# Fitting a helical minibinder to a charged face of bacteriohemerythrin

This site on bacteriohemerythrin poses a problem of mixed chemistry. A small hydrophobic patch lies on a helix, with a basic loop at one end and a run of acidic residues at the other. A binder has to cover the nonpolar surface while accommodating charges of both signs, which are costly to pull out of water.

The target sequence is: MITWREEFRLGVEEIDKQHKRIFDIANEAYDLLKDEFHLDKYDRIVDIIKDLKNYAVYHFDYEENYMKSIGYRKLLSHKVLHDDFKEKINNIDLDKVDENQDEYIKEILNFVVDWIESHILKTDRLYAEKDLKT

The starting minibinder, 68 residues long, is: NNHPPPSPATQAIIAALERRIERLYALAQRDYRLLRALGGTDPVLIQMIEDTEAEMVRLEDEIIRLEQ

Computed backbone of the complex, before any changes:
Amino acid sequence: MITWREEFRLGVEEIDKQHKRIFDIANEAYDLLKDEFHLDKYDRIVDIIKDLKNYAVYHFDYEENYMKSIGYRKLLSHKVLHDDFKEKINNIDLDKVDENQDEYIKEILNFVVDWIESHILKTDRLYAEKDLKT
Amino acid sequence: NNHPPPSPATQAIIAALERRIERLYALAQRDYRLLRALGGTDPVLIQMIEDTEAEMVRLEDEIIRLEQ
């Protein structure tokens, strides 16, 4: 479970909205995982993980276009980091997500959330950094 | 930061650095394709991609310095 914190705010309104949406999608999956009494929750969790994967790809495309639009000099190195993450999420085996694999589901969700959080705080901040007085 | 544009000689250096960064990006994409073909875990290819990204960052930082 991840709560939006103000240190995640970059000041680019649509990108901040998309980052919040990623966390909201991940939290839906965390909430379902904690629900011990829904027999069909794993099919829904698989759908949410697919949504998370697809939304992350959409978000990266938007972010890269934003960086291009402002002439961000580190666009291409930033894009390598996005490509690396896309490769890793493409290797997630969603056929393994079932009632006997709660730990695997937690690992997937933690990986995505931890990566996005670190990426926002360390990397995305650099293209938005007028607030830190470059 | 809002200095005059770089000299023509400096602009030529920046253009050469930009071309080198683009070639490094293409190399990283090729290495990802090879990594996928080898099952996604080859530690030499992983290190090569990381080294390529780090070199791109160094060159990008140099362009920023030249534009100051």
């Amino acid at each position: 479970m991840i709560t939006w914190r103000e240190e995640f705010r970059l000041g680019v309104e649509e990108i901040d909205k998309q980052h919040k949406r990623i966390f909201d999608i991940a939290n839906e999956a965390y909430d379902l995982l904690k629900d011990e009494f829904h027999l069909d929750k794993y099919d829904r969790i698989v759908d949410i993980i697919k949504d998370l994967k697809n939304y992350a790809v959409y978000h990266f495309d938007y972010e890269e276009n934003y960086m291009k639009s402002i002439g961000y000099r580190k666009l291409l190195s930033h894009k390598v980091l996005h490509d690396d993450f896309k490769e890793k999420i493409n290797n997630i085996d969603l056929d393994k997500v079932d009632e006997n694999q709660d730990e695997y589901i937690k690992e997937i969700l933690n990986f995505v959330v931890d990566w996005i959080e670190s990426h926002i705080l360390k990397t995305d901040r650099l293209y938005a950094e007028k607030d830190l007085k470059t | 930061n809002n200095h005059p544009p770089p000299s023509p000689a400096t602009q030529a250096i920046i253009a050469a650095l930009e071309r080198r960064i683009e070639r490094l990006y293409a190399l990283a994409q090729r290495d990802y394709r090879l990594l996928r073909a080898l099952g996604g875990t080859d530690p030499v290819l992983i290190q090569m991609i990381e080294d390529t990204e780090a070199e791109m960052v160094r060159l990008e930082d140099e362009i920023i310095r030249l534009e100051q």

All structures here are computed, and each outcome is a prediction from a modelled interface rather than a measurement.

The target's basic loop carries Arg73 and Lys74. Its hydrophobic patch consists of Leu76, Val80 and Leu81 around Ser77, and its acidic end includes Asp83, Asp84 and Glu87. The binder lays two helices across this surface. Each trial is made on, and compared with, the best design so far, called the working design.

## Helix 2 along the basic loop and hydrophobic patch

Trial 1 makes the edit p.Ile64Val in binder helix 2, where isoleucine rests against target Arg73 and Lys74. The variant underperforms in silico and is set aside. Valine still meets Arg73 but loses Lys74. Arginine and lysine have long hydrocarbon stems, and the shorter side chain probably covers less of them.

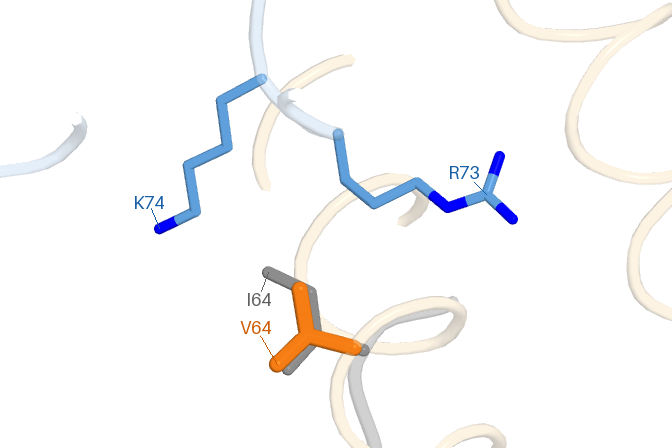
The edit p.Ile64Val, with the old side chain in gray, the new one in orange, and target Arg73 and Lys74 in blue. Here and below, any dashes link polar atoms that lie close in one sampled model; only those that persist from model to model count as bonds in the text.

Trial 2, p.Ile63Gln, changes the neighboring isoleucine, which leans on target Arg73. It is predicted to be strongly deleterious. Glutamine only grazes Arg73, and the losses spread: binder Glu18 gives up its salt bridge to Arg73, Glu60 its packing against target Ser77, and Ile64 its contact with target Lys74. Ile63 may therefore help seat this whole end of the binder.

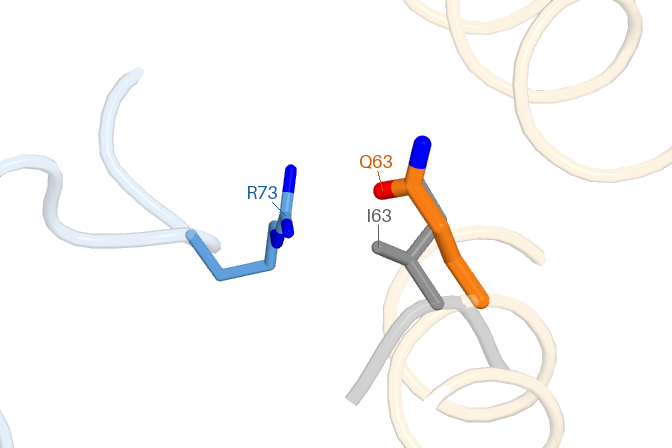
The edit p.Ile63Gln beside target Arg73.

Trial 3 introduces p.Met56Glu, where the helix 2 methionine lies across target Leu76, Ser77 and Val80. The variant underperforms by a wide margin in silico. It cannot be placed reliably on the target, so its contacts are unknown, but burying a carboxylate against leucine and valine is likely to be expensive.

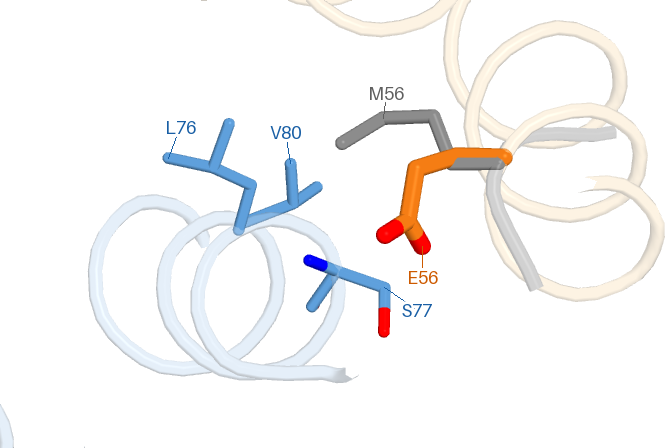
The p.Met56Glu variant overlaid on the working design's pose, with target Leu76, Ser77 and Val80.

In trial 4, p.Glu67Asp shortens a helix 2 side chain that forms a salt bridge with target Arg73. The edit is predicted to be deleterious. Aspartate keeps the bridge, so the contacts do not explain the result. Its shorter reach or lower helix propensity might contribute.

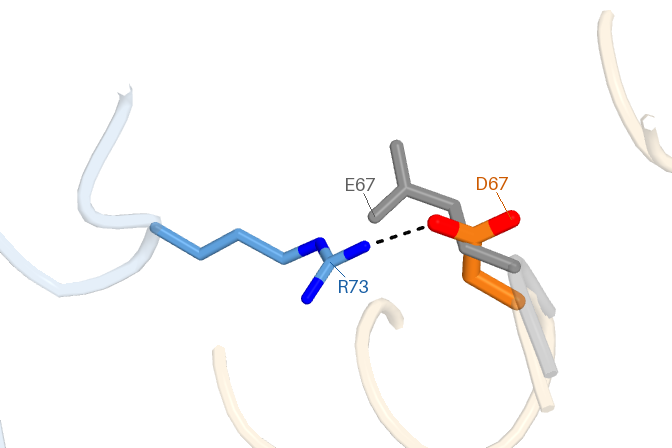
The edit p.Glu67Asp facing target Arg73.

Trial 5, p.Met56Val, replaces the methionine over target Leu76, Ser77 and Val80 with another nonpolar residue. The predicted effect is strongly deleterious, and no dependable binding mode emerges. Taken with trial 3, this suggests that the position needs methionine's length and flexibility as well as its hydrophobicity.

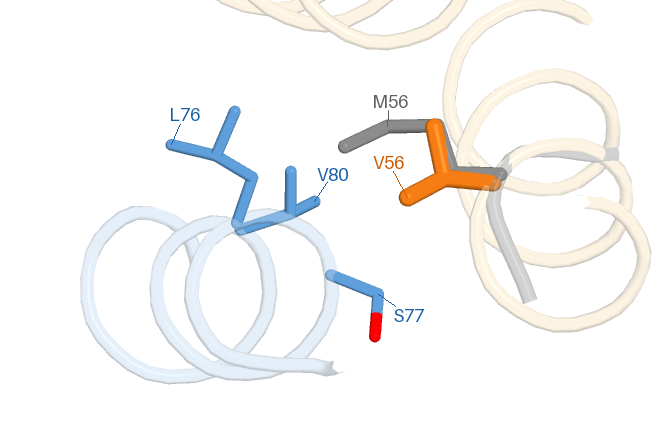
The p.Met56Val variant superimposed on the earlier pose, near target Leu76, Ser77 and Val80.

Trial 6 makes p.Ile64Leu, exchanging the isoleucine against target Arg73 and Lys74 for its isomer. In silico, it underperforms the working design. Leucine, like valine, retains only Arg73, and binder Glu53 also loses contact with target Leu81. Since size is unchanged, isoleucine's particular branching seems to be what spans the loop residues.

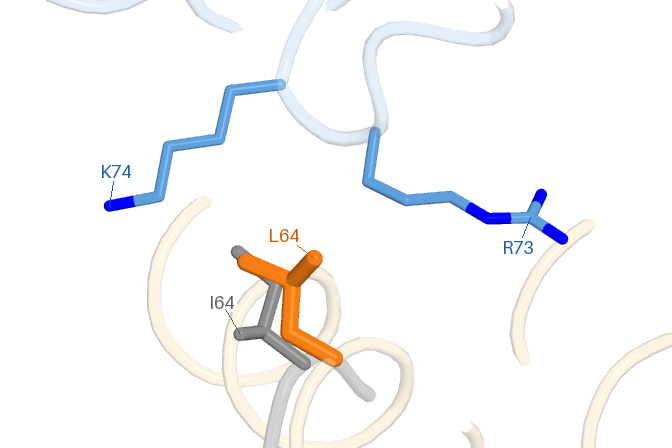
The edit p.Ile64Leu next to target Arg73 and Lys74.

Trial 7 combines p.Glu60Leu and p.Glu67Arg. Binder Glu60 sits against target Arg73, Lys74 and Ser77 and hydrogen bonds to the serine's side chain and backbone, while Glu67 pairs with Arg73. The variant underperforms severely in silico, and its placement is uncertain. Leucine cannot make those side-chain hydrogen bonds and arginine would face a like charge, so either edit could be responsible.

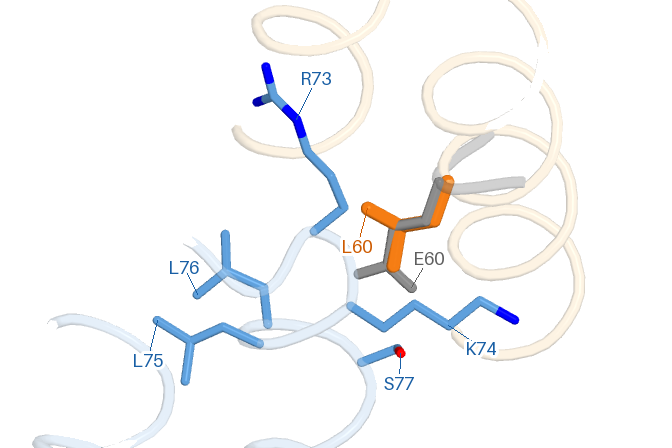
The edit p.Glu60Leu laid onto the earlier pose, with target Arg73 through Ser77.

## Helix 1 and the acidic end

Trial 8, still on the starting sequence, pairs p.Glu22Leu with p.Arg36Met in helix 1. Binder Glu22 hardly reaches target Leu76, and Arg36 forms a salt bridge with target Glu87. Together the edits are predicted to be deleterious. Leu22 now contacts Leu76, and Met36 lies against target Glu87 and Lys88. Elsewhere, binder Tyr32 loses target Asp83, while binder Glu53 leaves target Leu81 and sits near the like charge of Asp84. The new packing may not repay the poorer electrostatics, though the edits cannot be judged separately.

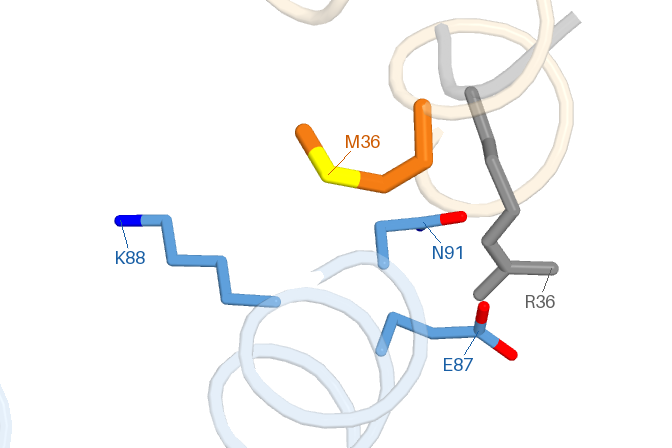
The edit p.Arg36Met near target Glu87, Lys88 and Asn91, with the old binder laid onto the new pose.

Trial 9 brings together p.Tyr32His and p.Ile63Trp. The helix 1 tyrosine contacts target Asp83 and Asp84 and hydrogen bonds to the latter's backbone, while the isoleucine meets target Arg73. The combination is predicted to be highly deleterious, leaving no trustworthy model of the complex. Histidine may cover too little surface, or tryptophan may crowd the loop.

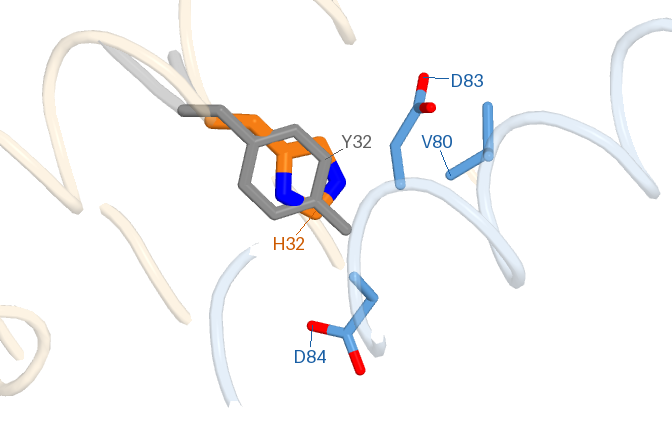
The edit p.Tyr32His overlaid on the earlier pose, with target Val80, Asp83 and Asp84.

In trial 10, p.Tyr32Phe removes the hydroxyl from the ring that lies against target Asp83 and Asp84. This variant outperforms the start in silico and becomes the working design. The hydrogen bond to the Asp84 backbone is gone, but phenylalanine keeps both aspartate contacts and adds target Val80 and Glu87. The ring probably settles more broadly on the helix without a hydroxyl to satisfy. Even acidic residues offer carbon atoms for packing.

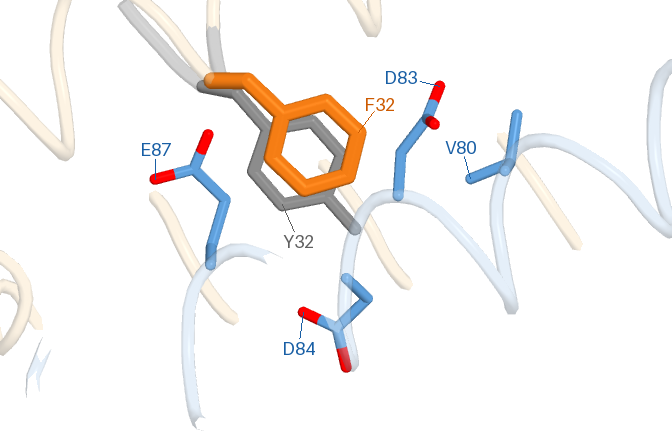
The edit p.Tyr32Phe among target Val80, Asp83, Asp84 and Glu87.

## Around target Ser77 and the adjoining loop

Trial 11 applies p.Val57Trp to a helix 2 valine that only brushes target Lys74 and Ser77. It greatly underperforms the Phe32 working design in silico, with no reliable docking arrangement. A lightly engaged position need not have spare room, and the indole may simply be too large.

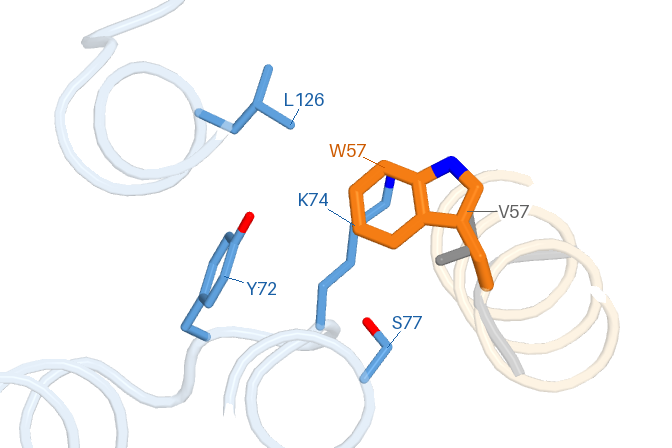
The p.Val57Trp variant placed on the earlier pose, with target Tyr72, Lys74, Ser77 and Leu126.

Trial 12, p.Glu60Pro, replaces the glutamate that contacts the target's basic loop and hydrogen bonds to its Ser77. The edit is predicted to be severely deleterious, and the binder's position is unresolved. Proline lacks the carboxylate and tends to disrupt helices, so both chemistry and backbone shape could be involved.

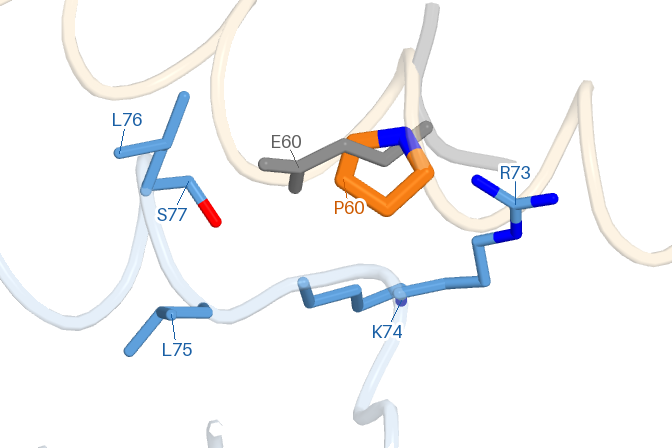
The p.Glu60Pro variant superimposed on the earlier pose, beside target Arg73 through Ser77.

Trial 13 joins p.Ile21Gly with p.Glu67Asp. Binder Ile21, in helix 1, rests on target Leu76, and Glu67 bridges to target Arg73. In silico, the pair underperforms heavily. Aspartate again keeps the bridge, while glycine scarcely reaches Leu76. The aspartate alone costs less in trial 4, which hints that glycine adds a penalty through lost packing or a looser helix, although the backgrounds differ.

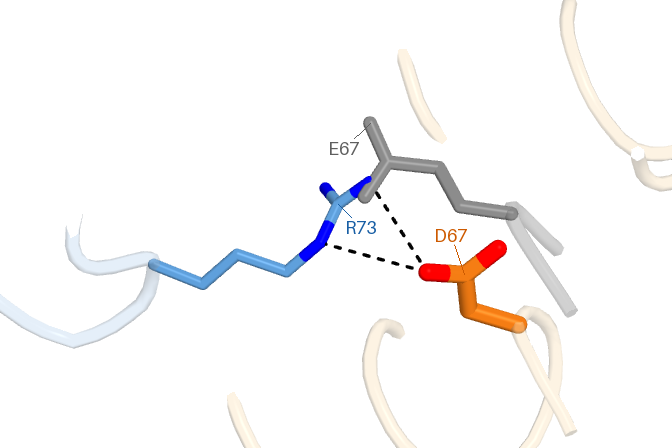
The edit p.Glu67Asp, one of this pair, opposite target Arg73.

Trial 14 combines p.Ala37Glu and p.Glu53His. Ala37 in binder helix 1 has no persistent target contact, and Glu53 in helix 2 lies against target Val80 and Leu81. The pair is predicted to be beneficial, and both edits join Phe32 in the working design. His53 keeps those contacts, adds packing against target Ser77 and hydrogen bonds to its backbone. Glu37 finds no steady partner, and hydrogen bonds from binder Tyr25 to target Lys79 and from binder Gln29 to target Asp83 disappear. Replacing an acid beside hydrophobic residues with a largely neutral ring plausibly helps, but neither edit is tested alone.

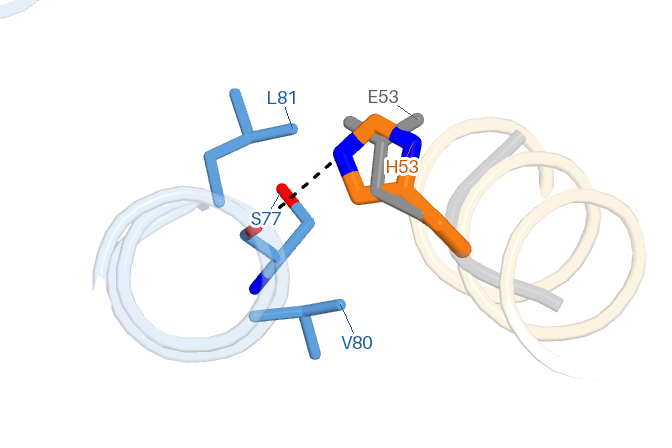
The edit p.Glu53His against target Ser77, Val80 and Leu81.

Trial 15 makes p.Glu60Trp and p.Glu67Lys, replacing the hydrogen bond partner of target Ser77 and a salt bridge partner of target Arg73. The variant underperforms the new working design by far in silico, and its contacts cannot be assigned with confidence. As in trial 7, a hydrophobic residue and a base replace acids beside a positive loop. That is a likely cause, though each edit's share is unknown.

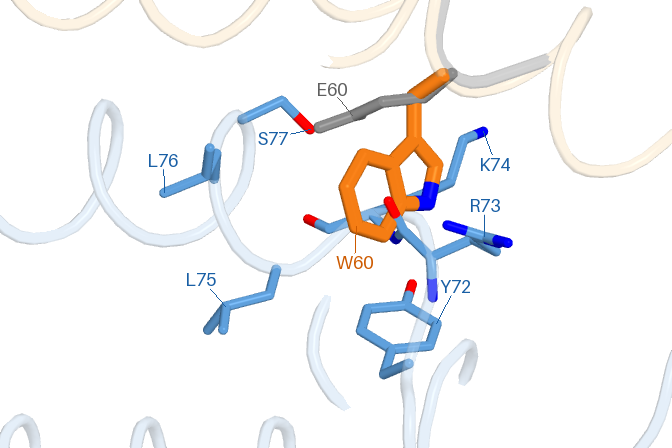
The edit p.Glu60Trp overlaid on the earlier pose, with target Tyr72 through Ser77.

In trial 16, p.Asp61Tyr changes the helix 2 aspartate that forms a salt bridge with target Lys74. The prediction is strongly deleterious, with no well-defined complex. Loss of the charge pair, the ring's added bulk, or both could account for it.

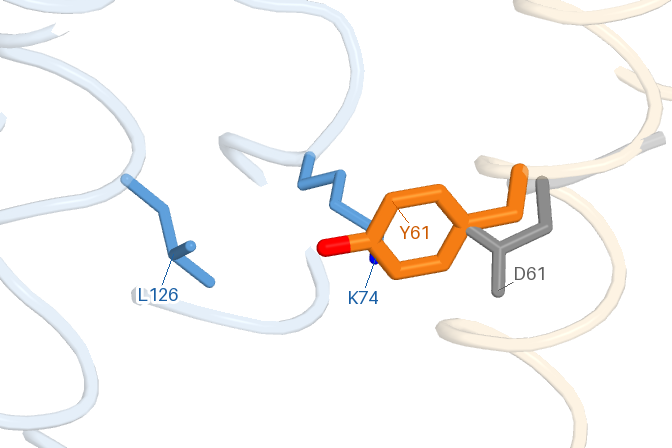
The p.Asp61Tyr variant laid onto the earlier pose, near target Lys74 and Leu126.

## Over target Leu76 and Val80

Trial 17 introduces p.Ala28Trp in helix 1, where alanine makes only glancing contact with target Val80. It is predicted to be neutral and is not kept. Tryptophan contacts target Val80, Asp83 and Asp84, and binder Arg36 gains packing against target Glu87, but binder Phe32 loses Val80 and Asp83. The rings appear to compete for the same surface.

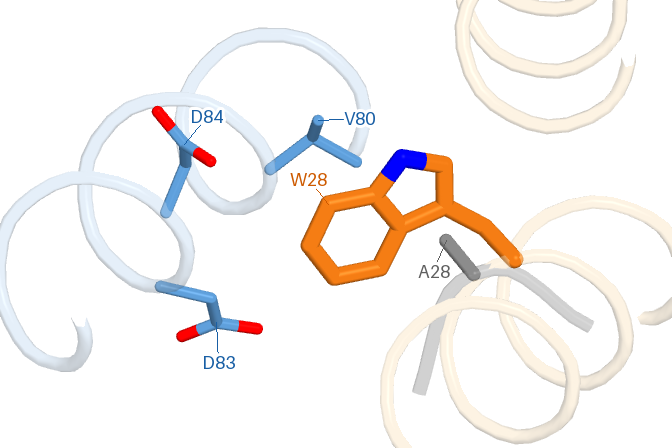
The edit p.Ala28Trp beside target Val80, Asp83 and Asp84.

Trial 18, p.Ile21Val, trims the side chain resting on target Leu76. The variant performs about as well as the working design in silico, and isoleucine stays. Valine preserves the contact that glycine nearly loses, suggesting that a modest hydrophobic side chain suffices here.

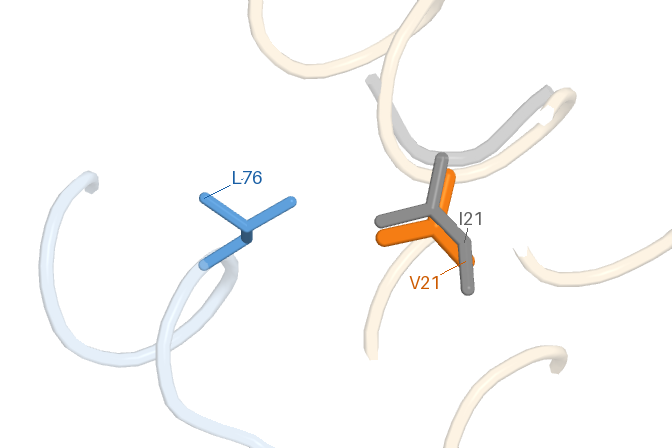
The edit p.Ile21Val against target Leu76.

Trial 19 applies p.Met56Glu to the current working design, whose methionine covers target Leu76, Ser77 and Val80. As in trial 3, it is predicted to be strongly deleterious and yields no credible placement. The intervening edits apparently do not make this patch tolerant of a buried charge.

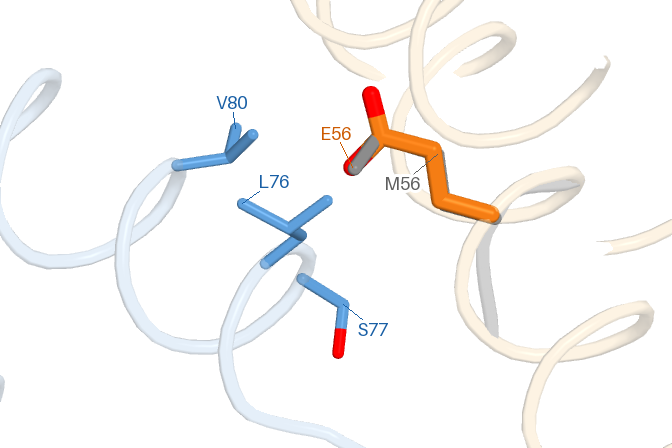
The p.Met56Glu variant overlaid on the working design's pose, facing target Leu76, Ser77 and Val80.

## The interface as a whole

The best design comes from trial 14 and carries p.Tyr32Phe, p.Ala37Glu and p.Glu53His. It far outperforms the start in silico, and its interface is predicted with confidence.

Its sequence is: NNHPPPSPATQAIIAALERRIERLYALAQRDFRLLRELGGTDPVLIQMIEDTHAEMVRLEDEIIRLEQ

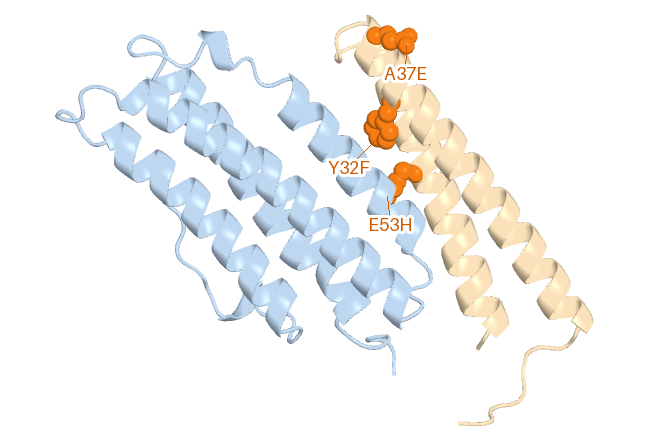
The final complex, with the target in pale blue, the binder in pale orange, and the changed side chains Phe32, Glu37 and His53 as orange spheres.

At the target's basic loop, the predictions favor acids backed by well-fitted hydrophobic residues. Binder Glu18 and Glu67 pair with target Arg73, binder Asp61 pairs with target Lys74, and isoleucines at 63 and 64 supply the packing. Binder Glu60 hydrogen bonds to target Ser77, as does His53, whose predicted benefit is seen only alongside Glu37.

Over target Leu76 and Val80, they favor a long, flexible, nonpolar Met56 on the binder, with isoleucine or valine at 21. Binder Tyr25 also covers this patch, though it is never varied. At the acidic end, phenylalanine is preferred to tyrosine at binder position 32, and Arg36 provides a countercharge for target Glu87.

The predictions argue against charge or a short branched residue at binder position 56, tryptophan at 57, proline at 60, glutamine at 63, and swapping the loop-facing acids for bulky or basic residues. Even conservative edits at 64 and 67 carry a predicted cost, so near the loop a side chain's shape needs as much attention as its chemical class.